The starting design is an antibody Fv that sits across strands, loops and a helix of the toxin RelE. Its heavy chain (HC) supplies most of the interface, supported by the light chain (LC). All structures and binding outcomes here are computed predictions, and none comes from an assay.

RelE sequence: MRVIAKHHLVDYWTKHSDTEQPLKSWYDEVSKAEWKTPQDIKRQYASASFVANNRVVFNIKGNTYRLIVAVAYRFGAVYIQFVGTHRQYDQVDAATVETE

Starting Fv: VH: EVQLVQSGAEVKKPGESLKISCKGSGYTYTVLEIGWVRQMPGKGLEWMGIILLSLSKARYSPSFQGQVTISADKSITTAYLQWSSLKASDTAMYYCARTTGPPGFALDHWGQGTLVTVSS VL: DIVMTQTPLSSPVTLGQPASISCRSSQSLVLLEDRTGLYWLQQRPGQPPRLLIYEVSNRFSGVPDRFSGSGAGTDFTLKISRVEAEDVGVYYCMQGAQLPDTFGGGTKVEIK

Here is the predicted structure of the unmutated complex.
């Protein structure tokens, strides 16, 4: 998948160093992945949640952090929409949240 | 409010070129996929193709591959449908629609349609 | 391509009576265990289509509760519990499970 954009992850882990290795691992795995359907994601990330507007929610470092992406399956692209703590995640609408 | 506004009706002769537009406004999402749908007079809906505006990358139904060009201008949030040489059989209503694809909403916002008439 | 077969082609109905529209796909539309890429559209005379039902049974915003969807796998149904004059038009099923997206042939609902 083409991940758009890596700098959202880099900016976050620079401020939250315990996320650096989990987010780097996620980025590397997803960059090599070919997700054509939601089932492809579920097979790779069994705890992933699927919400409206092609949004997928990943758990990062167990339950500590959430990563929300929008997936364009038809074009092989993944858009970073949110990175934050579980508490911050509870305050956003996963279907509509966007990076600044 | 999300809106898709299409260019006006066209009356053309066979062999002429045409480019029609679909302009989006009021979006809360950074990822926008626009599909084009043909409806021939008195007939059903036919999916023509889809474009991801952010990448200007289009994919076509096999029936329309090589028959039309789907393009975008990301800077004005606009998708285009284009013919290099119109045929009388291209006479139809053409809709654009937003599609986020499954899972979720699909074709949840539609343009008003562009009537294209091709006659001698 | 996934073929969507819709029946009936026409459904004349007495005002206030129910209508039922069937859609069958040539392949399973299941995306996930609990998610299925089947949609219903309404096109009123002279208007663009609008989304009625997403993912088999979920009503889109602003759609009256007299519209309901059901089904699984390859067999799906749209029901209108009590047809009103504003429900006249053509109804389409559409699959988004596999490219290219495909539509059913449409069902015309009209008042007899």
């Amino acid at each position: 998948m083409r991940v758009i954009a890596k700098h959202h992850l880099v900016d976050y882990w620079t401020k939250h160093s315990d996320t650096e290795q989990p987010l780097k691992s996620w980025y590397d795995e997803v960059s090599k992945a070919e997700w054509k359907t939601p089932q492809d994601i579920k097979r790779q990330y069994a705890s992933a949640s699927f919400v409206a507007n092609n949004r997928v929610v990943f758990n990062i470092k167990g339950n500590t952090y959430r990563l929300i992406v929008a997936v364009a399956y038809r074009f092989g692209a993944v858009y970073i929409q949110f990175v934050g703590t579980h508490r911050q995640y509870d305050q956003v609408d996963a279907a509509t949240v966007e990076t600044e | 409010e999300v809106q898709l506004v299409q260019s006006g009706a066209e009356v053309k002769k066979p062999g002429e070129s045409l480019k029609i537009s679909c302009k989006g406004s009021g979006y809360t999402y950074t990822v926008l996929e626009i599909g084009w749908v043909r409806q021939m007079p008195g007939k059903g809906l036919e999916w023509m193709g889809i474009i991801l505006l952010s990448l200007s990358k289009a994919r076509y139904s096999p029936s329309f591959q090589g028959q039309v060009t789907i393009s975008a201008d990301k800077s004005i949030t606009t998708a285009y449908l284009q013919w290099s040489s119109l045929k009388a059989s291209d006479t139809a209503m053409y809709y654009c629609a937003r599609t986020t694809g499954p899972p979720g909403f699909a074709l949840d916002h539609w343009g008003q349609g562009t009537l294209v008439t091709v006659s001698s | 391509d996934i073929v969507m077969t819709q029946t009936p082609l026409s459904s004349p109905v007495t005002l206030g009576q129910p209508a039922s529209i069937s859609c069958r796909s040539s392949q399973s539309l299941v995306l996930l265990e609990d998610r299925t890429g089947l949609y219903w559209l309404q096109q009123r005379p002279g208007q663009p289509p609008r989304l009625l039902i997403y993912e088999v049974s979920n009503r889109f915003s602003g759609v009256p509760d007299r519209f309901s969807g059901s089904g699984a796998g390859t067999d799906f149904t749209l029901k209108i519990s009590r047809v009103e004059a504003e429900d006249v038009g053509v109804y389409y099923c559409m699959q988004g499970a596999q490219l290219p997206d495909t539509f059913g042939g449409g069902t015309k609902v009209e008042i007899k």

Numbering is sequential along each chain and follows no antibody scheme. Binder residues are marked HC or LC, and unmarked residues belong to RelE. CDR-H2 gathers around Phe75, CDR-H1 reaches Asn53 and Tyr79, and CDR-H3 meets Pro38, Asn53 and Asn54. CDR-L1 covers Pro38, Gln39 and Phe50, while CDR-L3 engages Arg74. Each mutant is built on and compared with the template, meaning the best design so far.

The first mutant combines HC p.Leu52Trp, p.Leu55Gln and p.Arg98Asn. In the template, HC Leu52 rests on Phe75, HC Leu55 grazes Arg2, Ile4, Ala77 and Tyr79, and HC Arg98 hydrogen-bonds to Asn53. As long as these substitutions are included, the binder is predicted to underperform the template by a wide margin. No reliable pose emerges, so crowding at Phe75 and a lost bond to Asn53 are only possible causes.

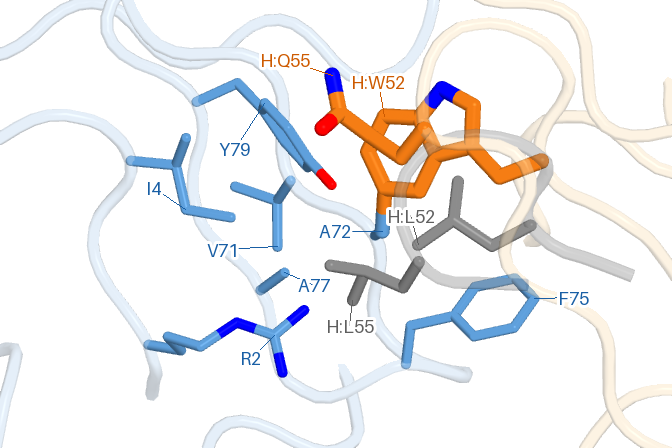
HC p.Leu52Trp and p.Leu55Gln near Arg2, Ile4, Phe75 and Tyr79, with old side chains gray, new ones orange and RelE residues blue. In every panel, a dashed line is a polar contact in that particular model; the discussion ignores those that don't recur across predictions.

HC p.Leu52Asn and p.Leu55Phe change the same two leucines, joined by HC p.Thr99Ser at a residue that brushes Arg74. The prediction for this set is weaker binding, and the Fv cannot be placed with confidence. A polar asparagine may be a poor substitute for leucine against the Phe75 ring.

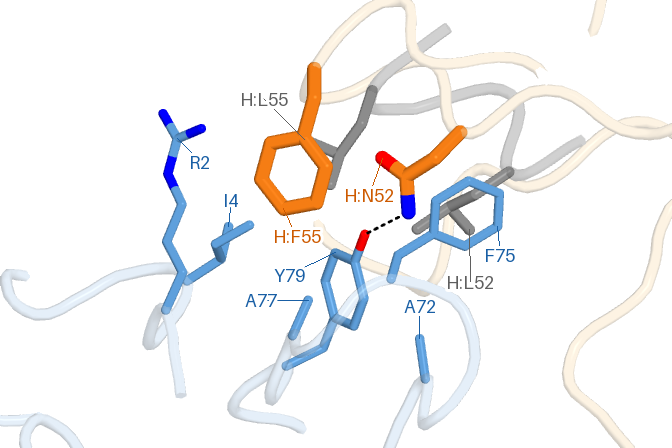
HC p.Leu55Phe and p.Leu52Asn near Arg2, Ile4, Phe75 and Tyr79.

The next mutant carries HC p.Ser54Phe, p.Arg59Ser, p.Thr100His and p.Pro103Ser. HC Ser54 hydrogen-bonds to Tyr79, HC Arg59 to the Arg74 backbone, and the HC Thr100 backbone to Asn54, while HC Pro103 lies against Pro38. Provided all four are present, the binder's hold is expected to loosen sharply. The pose is uncertain, but removing two hydrogen-bonding side chains could contribute.

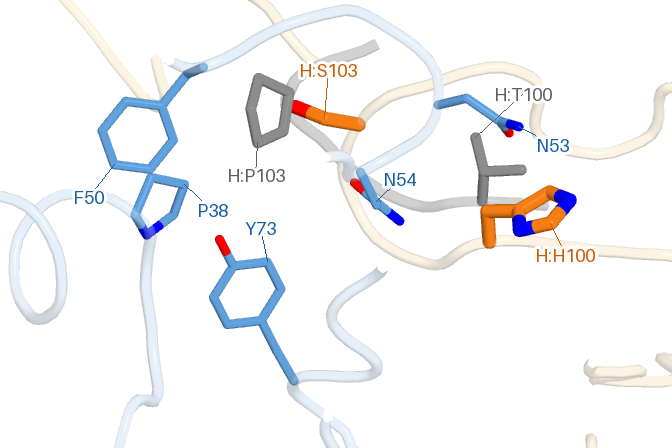
HC p.Pro103Ser and p.Thr100His with Pro38, Phe50, Asn53, Asn54 and Tyr73.

HC p.Val31Met and p.Arg59Tyr come with LC p.Leu32Gln and p.Leu99Asp. HC Val31 touches Tyr79, HC Arg59 spans Arg74 and Phe75, LC Leu32 covers Pro38, Gln39 and Phe50, and LC Leu99 lines Arg74. With these included, predicted binding falls far below the template's. There is no dependable structure, though making both leucines polar plausibly sacrifices hydrophobic packing.

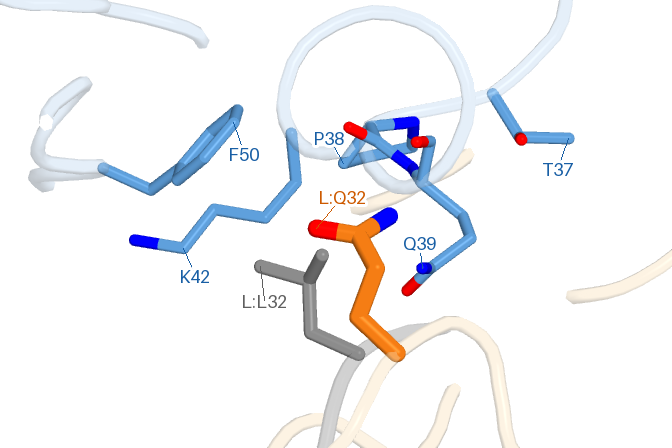
LC p.Leu32Gln, overlaid on the template's pose, beside Pro38, Gln39 and Phe50.

HC p.Ile51Thr, p.Arg59Asp and p.Pro103Asp alter, respectively, a glancing contact with Phe75, the bond to the Arg74 backbone and the packing on Pro38. Together they make the modelled binder bind much worse, without a settled pose. Aspartate cannot donate a side-chain hydrogen bond as arginine does, which may be part of the cost.

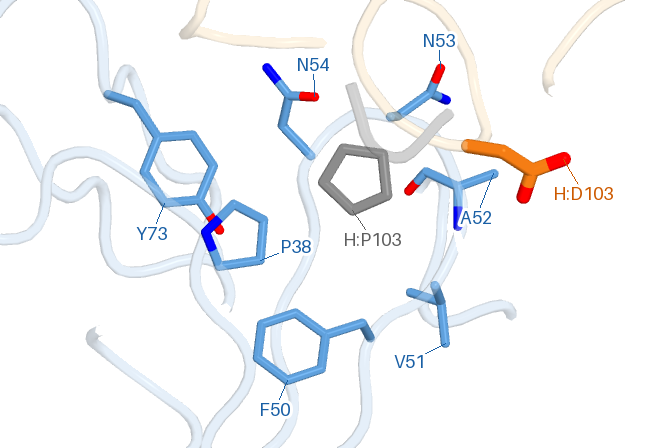
HC p.Pro103Asp, overlaid on the template's pose, near Pro38, Phe50 and Tyr73.

HC p.Ile50Leu, p.Ile51Tyr and p.Ser54Trp all fall in CDR-H2. HC Ile50 leans on Arg74 and Phe75, HC Ile51 skims Phe75, and HC Ser54 bonds to Tyr79. With this trio present, the computed hold is far looser. The new contacts are unresolved, but two added aromatic side chains might overfill the loop.

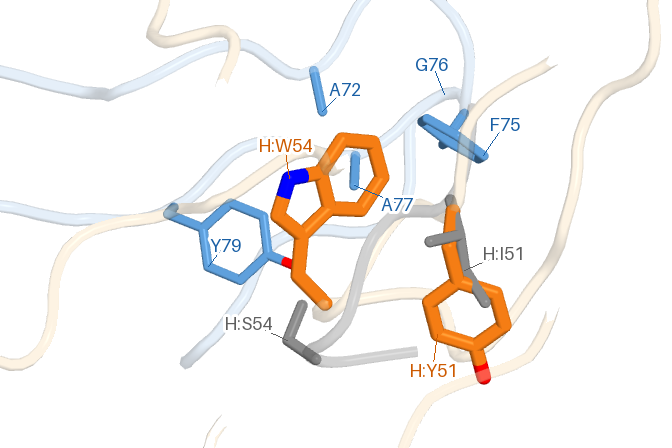
HC p.Ser54Trp and p.Ile51Tyr, overlaid on the template's pose, near Phe75 and Tyr79.

Another mutant joins HC p.Tyr29Arg, p.Val31Thr and p.Leu52Val to LC p.Asp101Tyr. The original HC residues contact Asn53, Tyr79 and Phe75 in that order, and LC Asp101 forms a salt bridge with Arg74. As long as it carries these changes, the binder is expected to trail far behind the template. Its placement is unclear, although tyrosine lacks the charge that the salt bridge needs.

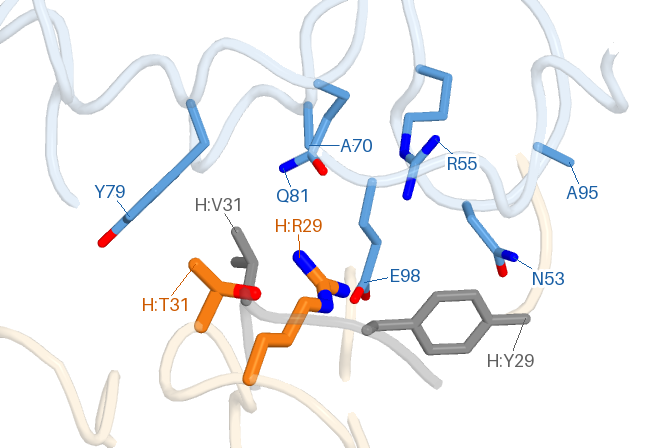
HC p.Tyr29Arg and p.Val31Thr, overlaid on the template's pose, near Asn53, Arg55 and Tyr79.

HC p.Ser54Trp now appears alone, replacing the serine that both touches and hydrogen-bonds to Tyr79. This substitution is predicted to make the Fv bind worse. No trustworthy pose shows why, but a small hydroxyl side chain probably fits beside Tyr79 in a way that larger ones cannot.

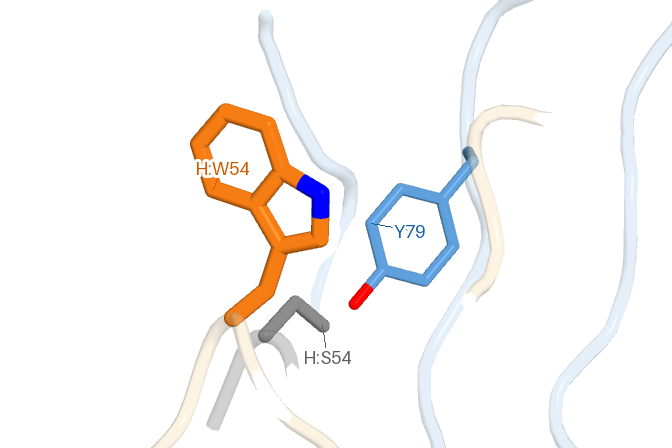
HC p.Ser54Trp beside Tyr79.

HC p.Ile50Ala, p.Ser54Tyr and p.Pro103Ser are combined with LC p.Asp101Val. The outgoing HC residues contact Arg74, Phe75, Tyr79 and Pro38 between them, and the LC aspartate pairs with Arg74. Provided these substitutions are present, the predicted hold weakens greatly. The geometry is undetermined, and lost packing, added bulk and the missing charge could each matter.

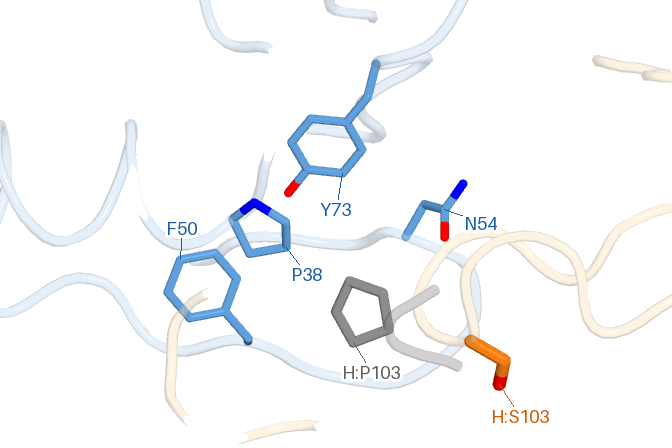
HC p.Pro103Ser, overlaid on the template's pose, with Pro38, Phe50, Asn54 and Tyr73.

HC p.Ile50Trp, again made on the starting design, replaces the isoleucine lying against Arg74 and Phe75. As long as it is included, the binder is predicted to outbind the template by a large margin. HC Trp50 packs against Arg74 and no longer Phe75. Arg74 also gains a salt bridge with HC Glu33 and packing from HC Arg59, suggesting that the broad indole steadies it among its partners. This mutant becomes the template.

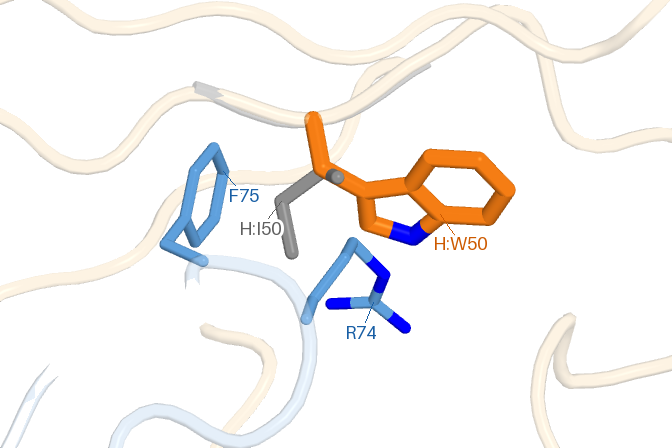
HC p.Ile50Trp with Arg74 and Phe75.

HC p.Leu55Ile and p.Gly101Asn accompany LC p.Leu32Phe and p.Arg35Gln. In this template, HC Leu55 contacts Arg2 and Ile4, the HC Gly101 backbone bonds to Asn54, LC Leu32 covers Pro38 and Phe50, and LC Arg35 bonds to the Phe50 backbone. The prediction is much poorer binding, so the template stays. HC Asn101 and LC Phe32 keep the old contacts and add Tyr73 and Gln39, respectively. However, LC Gln35 has no stable partner, HC Ile55 loses Ile4, and HC Pro103 leaves Pro38. These losses apparently outweigh the added packing.

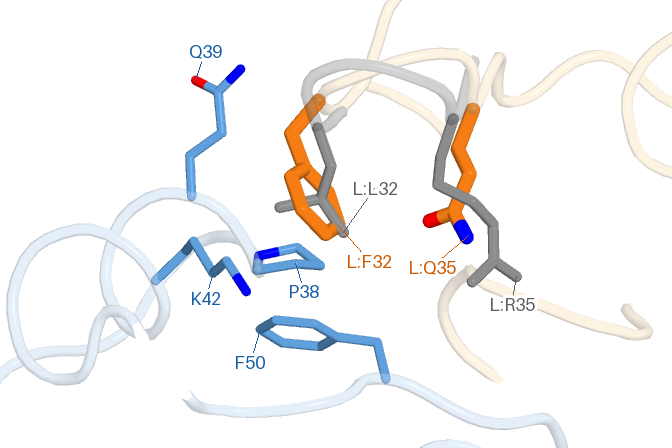
LC p.Leu32Phe and p.Arg35Gln with Pro38, Gln39, Lys42 and Phe50.

LC p.Ala97Tyr enlarges a CDR-L3 residue that only grazes Thr37. With it present, the hold is expected to loosen, and the template is unchanged. The tyrosine merely brushes Thr37 and Gln39, contacts that do not explain the decline.

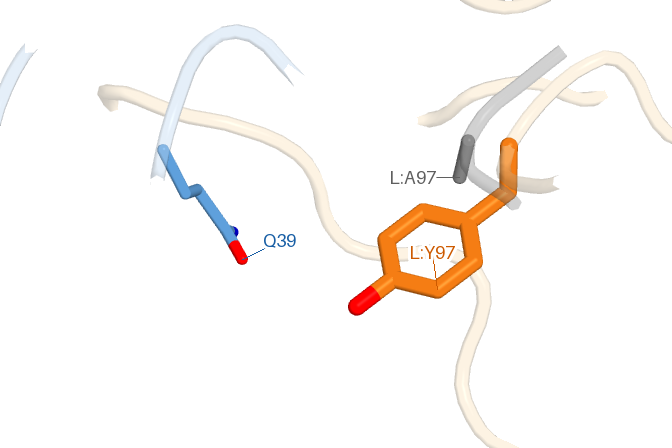
LC p.Ala97Tyr beside Gln39.

The next mutant combines HC p.Thr30Ile and p.Val31Leu with LC p.Val30Leu and p.Ala97Tyr. HC Thr30 skims Gln81, HC Val31 rests on Tyr79, LC Val30 has no lasting contact, and LC Ala97 grazes Thr37. With all four included, the binder is predicted to outbind the template, and the set is carried forward.

HC Ile30 now meets Tyr79, while HC Leu31 reaches Asn54, Ala70, Val71, Ala72 and Tyr79. Nearby, HC Tyr29 settles against Asn53 and hydrogen-bonds to its backbone and to Arg55. LC Leu30 only brushes Gln39, and LC Tyr97 finds no steady partner. Fuller hydrophobic coverage by CDR-H1 is the likely benefit, though no single substitution can be credited.

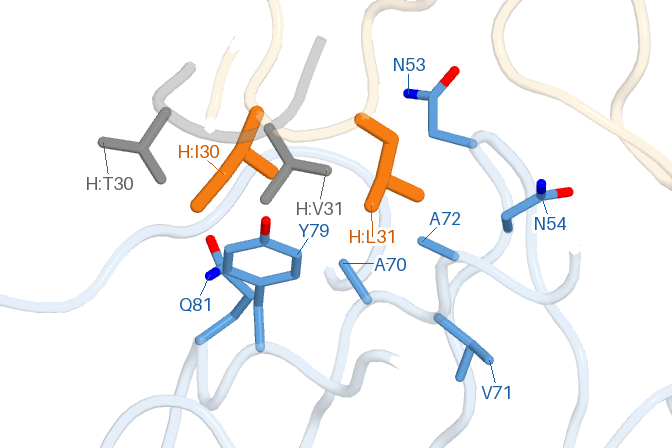
HC p.Val31Leu and p.Thr30Ile with Asn54, Ala70, Val71, Ala72 and Tyr79.

HC p.Trp50Ile and LC p.Leu30Val restore two starting residues, alongside HC p.Pro102Lys. HC Trp50 lies on Arg74, LC Leu30 skims Gln39, and HC Pro102 lightly touches Asn54, Tyr73 and Arg74. These substitutions make the modelled Fv bind better, and it becomes the template.

HC Ile50 contacts Phe75, HC Lys102 lies against Asn53, and LC Val30 makes no stable contact. HC Phe105 gains packing on Tyr73 and Arg74, plus a backbone hydrogen bond to Arg74. In exchange, HC Thr100 loses its bond to Asn54, and HC Pro103 leaves Pro38 and Tyr73. Removing a rigid proline may let CDR-H3 resettle so that HC Phe105 takes over the tryptophan's role, but the three effects are not separated.

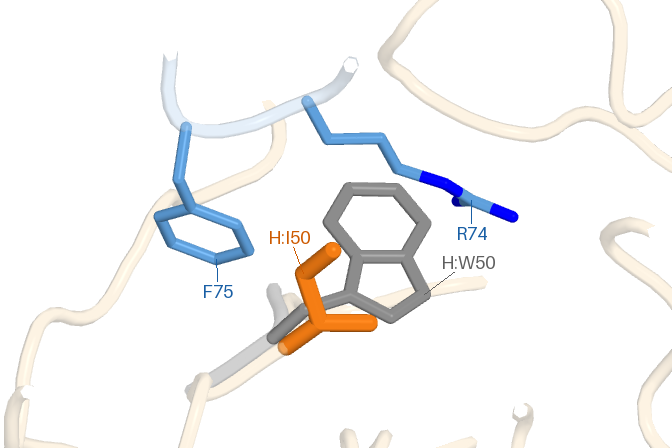
HC p.Trp50Ile with Arg74 and Phe75.

HC p.Tyr29Arg, p.Ile30Asn, p.Ser54Asn and p.Gly101Glu come next. HC Tyr29 bonds to Asn53 and Arg55, HC Ile30 and HC Ser54 engage Tyr79, and HC Gly101 grazes Asn53 and Asn54. Provided these changes are present, the predicted hold loosens greatly, so they are dropped. HC Arg29 forms a salt bridge with Glu98, and HC Asn30 touches Asn53 and bonds through its backbone to Glu98. HC Asn54 touches Tyr79 without a hydrogen bond, and HC Glu101 just reaches Asn53. Arg74 loses its bridge to HC Glu33 and its bond to HC Phe105. The new charge pair seemingly cannot repay the disruption around Arg74 and Tyr79.

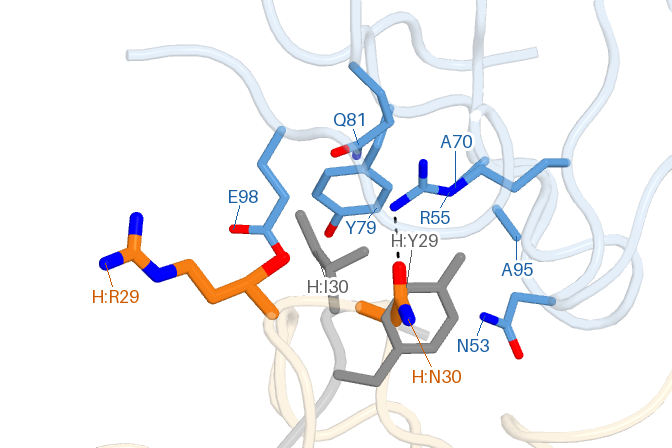
HC p.Tyr29Arg and p.Ile30Asn with Asn53, Arg55, Tyr79 and Glu98.

HC p.Tyr27Arg, p.Leu52Tyr and p.Lys102Phe are joined by LC p.Leu31Ile. HC Tyr27 grazes Asn53, HC Leu52 rests on Phe75, and HC Lys102 contacts Asn53. LC Leu31 touches Thr37 and shares a backbone-to-backbone hydrogen bond with Gln39. As long as this set is included, the binder is expected to fall far short of the template, which stays. Without a credible pose, crowding at Phe75 is only a guess at the cause.

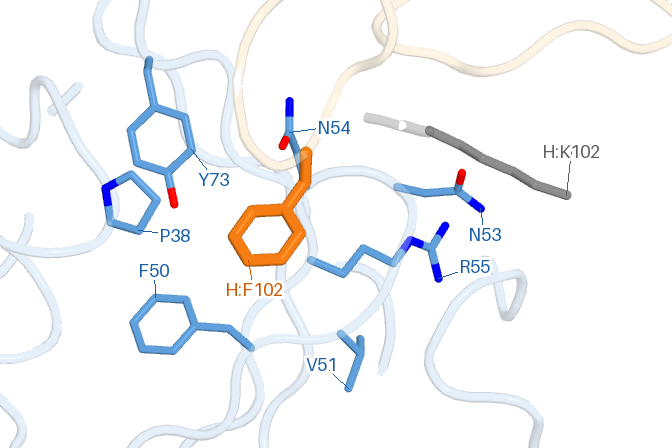
HC p.Lys102Phe, overlaid on the template's pose, near Phe50, Asn53, Asn54 and Tyr73.

The best design overall differs from the start by HC p.Thr30Ile, p.Val31Leu and p.Pro102Lys, and LC p.Ala97Tyr. Its interface is confidently modelled, and it is predicted to bind far better than the starting Fv. LC Tyr97 rests on Thr37 here, although nothing shows that it helps.

Final Fv: VH: EVQLVQSGAEVKKPGESLKISCKGSGYTYILLEIGWVRQMPGKGLEWMGIILLSLSKARYSPSFQGQVTISADKSITTAYLQWSSLKASDTAMYYCARTTGKPGFALDHWGQGTLVTVSS VL: DIVMTQTPLSSPVTLGQPASISCRSSQSLVLLEDRTGLYWLQQRPGQPPRLLIYEVSNRFSGVPDRFSGSGAGTDFTLKISRVEAEDVGVYYCMQGYQLPDTFGGGTKVEIK

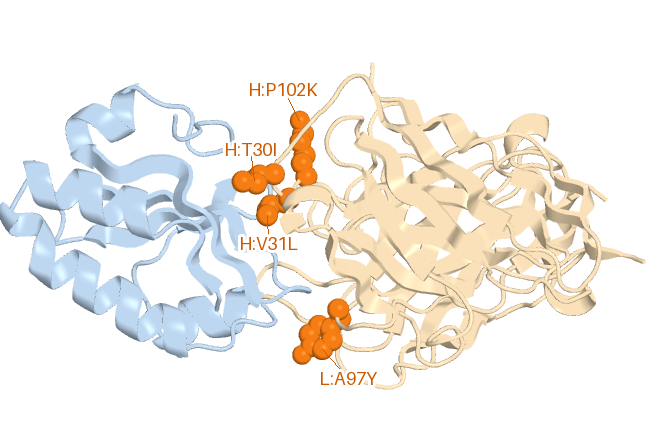
The final complex, with RelE pale blue, the binder pale orange and side chains that differ from the start as orange spheres.

Against RelE, the predictions favor a binder that encloses Arg74 and Phe75. Arg74 takes acidic partners at HC Glu33 and LC Asp101, a bond to its backbone from HC Arg59, and packing from LC Leu99 and an aromatic ring, either HC Trp50 or HC Phe105 depending on context. Phe75 suits the aliphatic surfaces of HC Ile50 and HC Leu52, flanked by HC Lys57 and HC Arg59.

Around Tyr79, the favored arrangement is hydrophobic HC Ile30 and HC Leu31 with a small, hydrogen-bonding HC Ser54. HC Tyr29 and HC Lys102 cover Asn53, while LC Leu31 and LC Leu32 hold the region around Pro38. The predictions disfavor bulk at HC position 54, as well as combinations that replace HC Leu52 or HC Arg59, remove the charge of LC Asp101, or make the packing leucines polar. Most of these cautions rest on mutants with several substitutions, so they apply more firmly to the combinations than to any one position.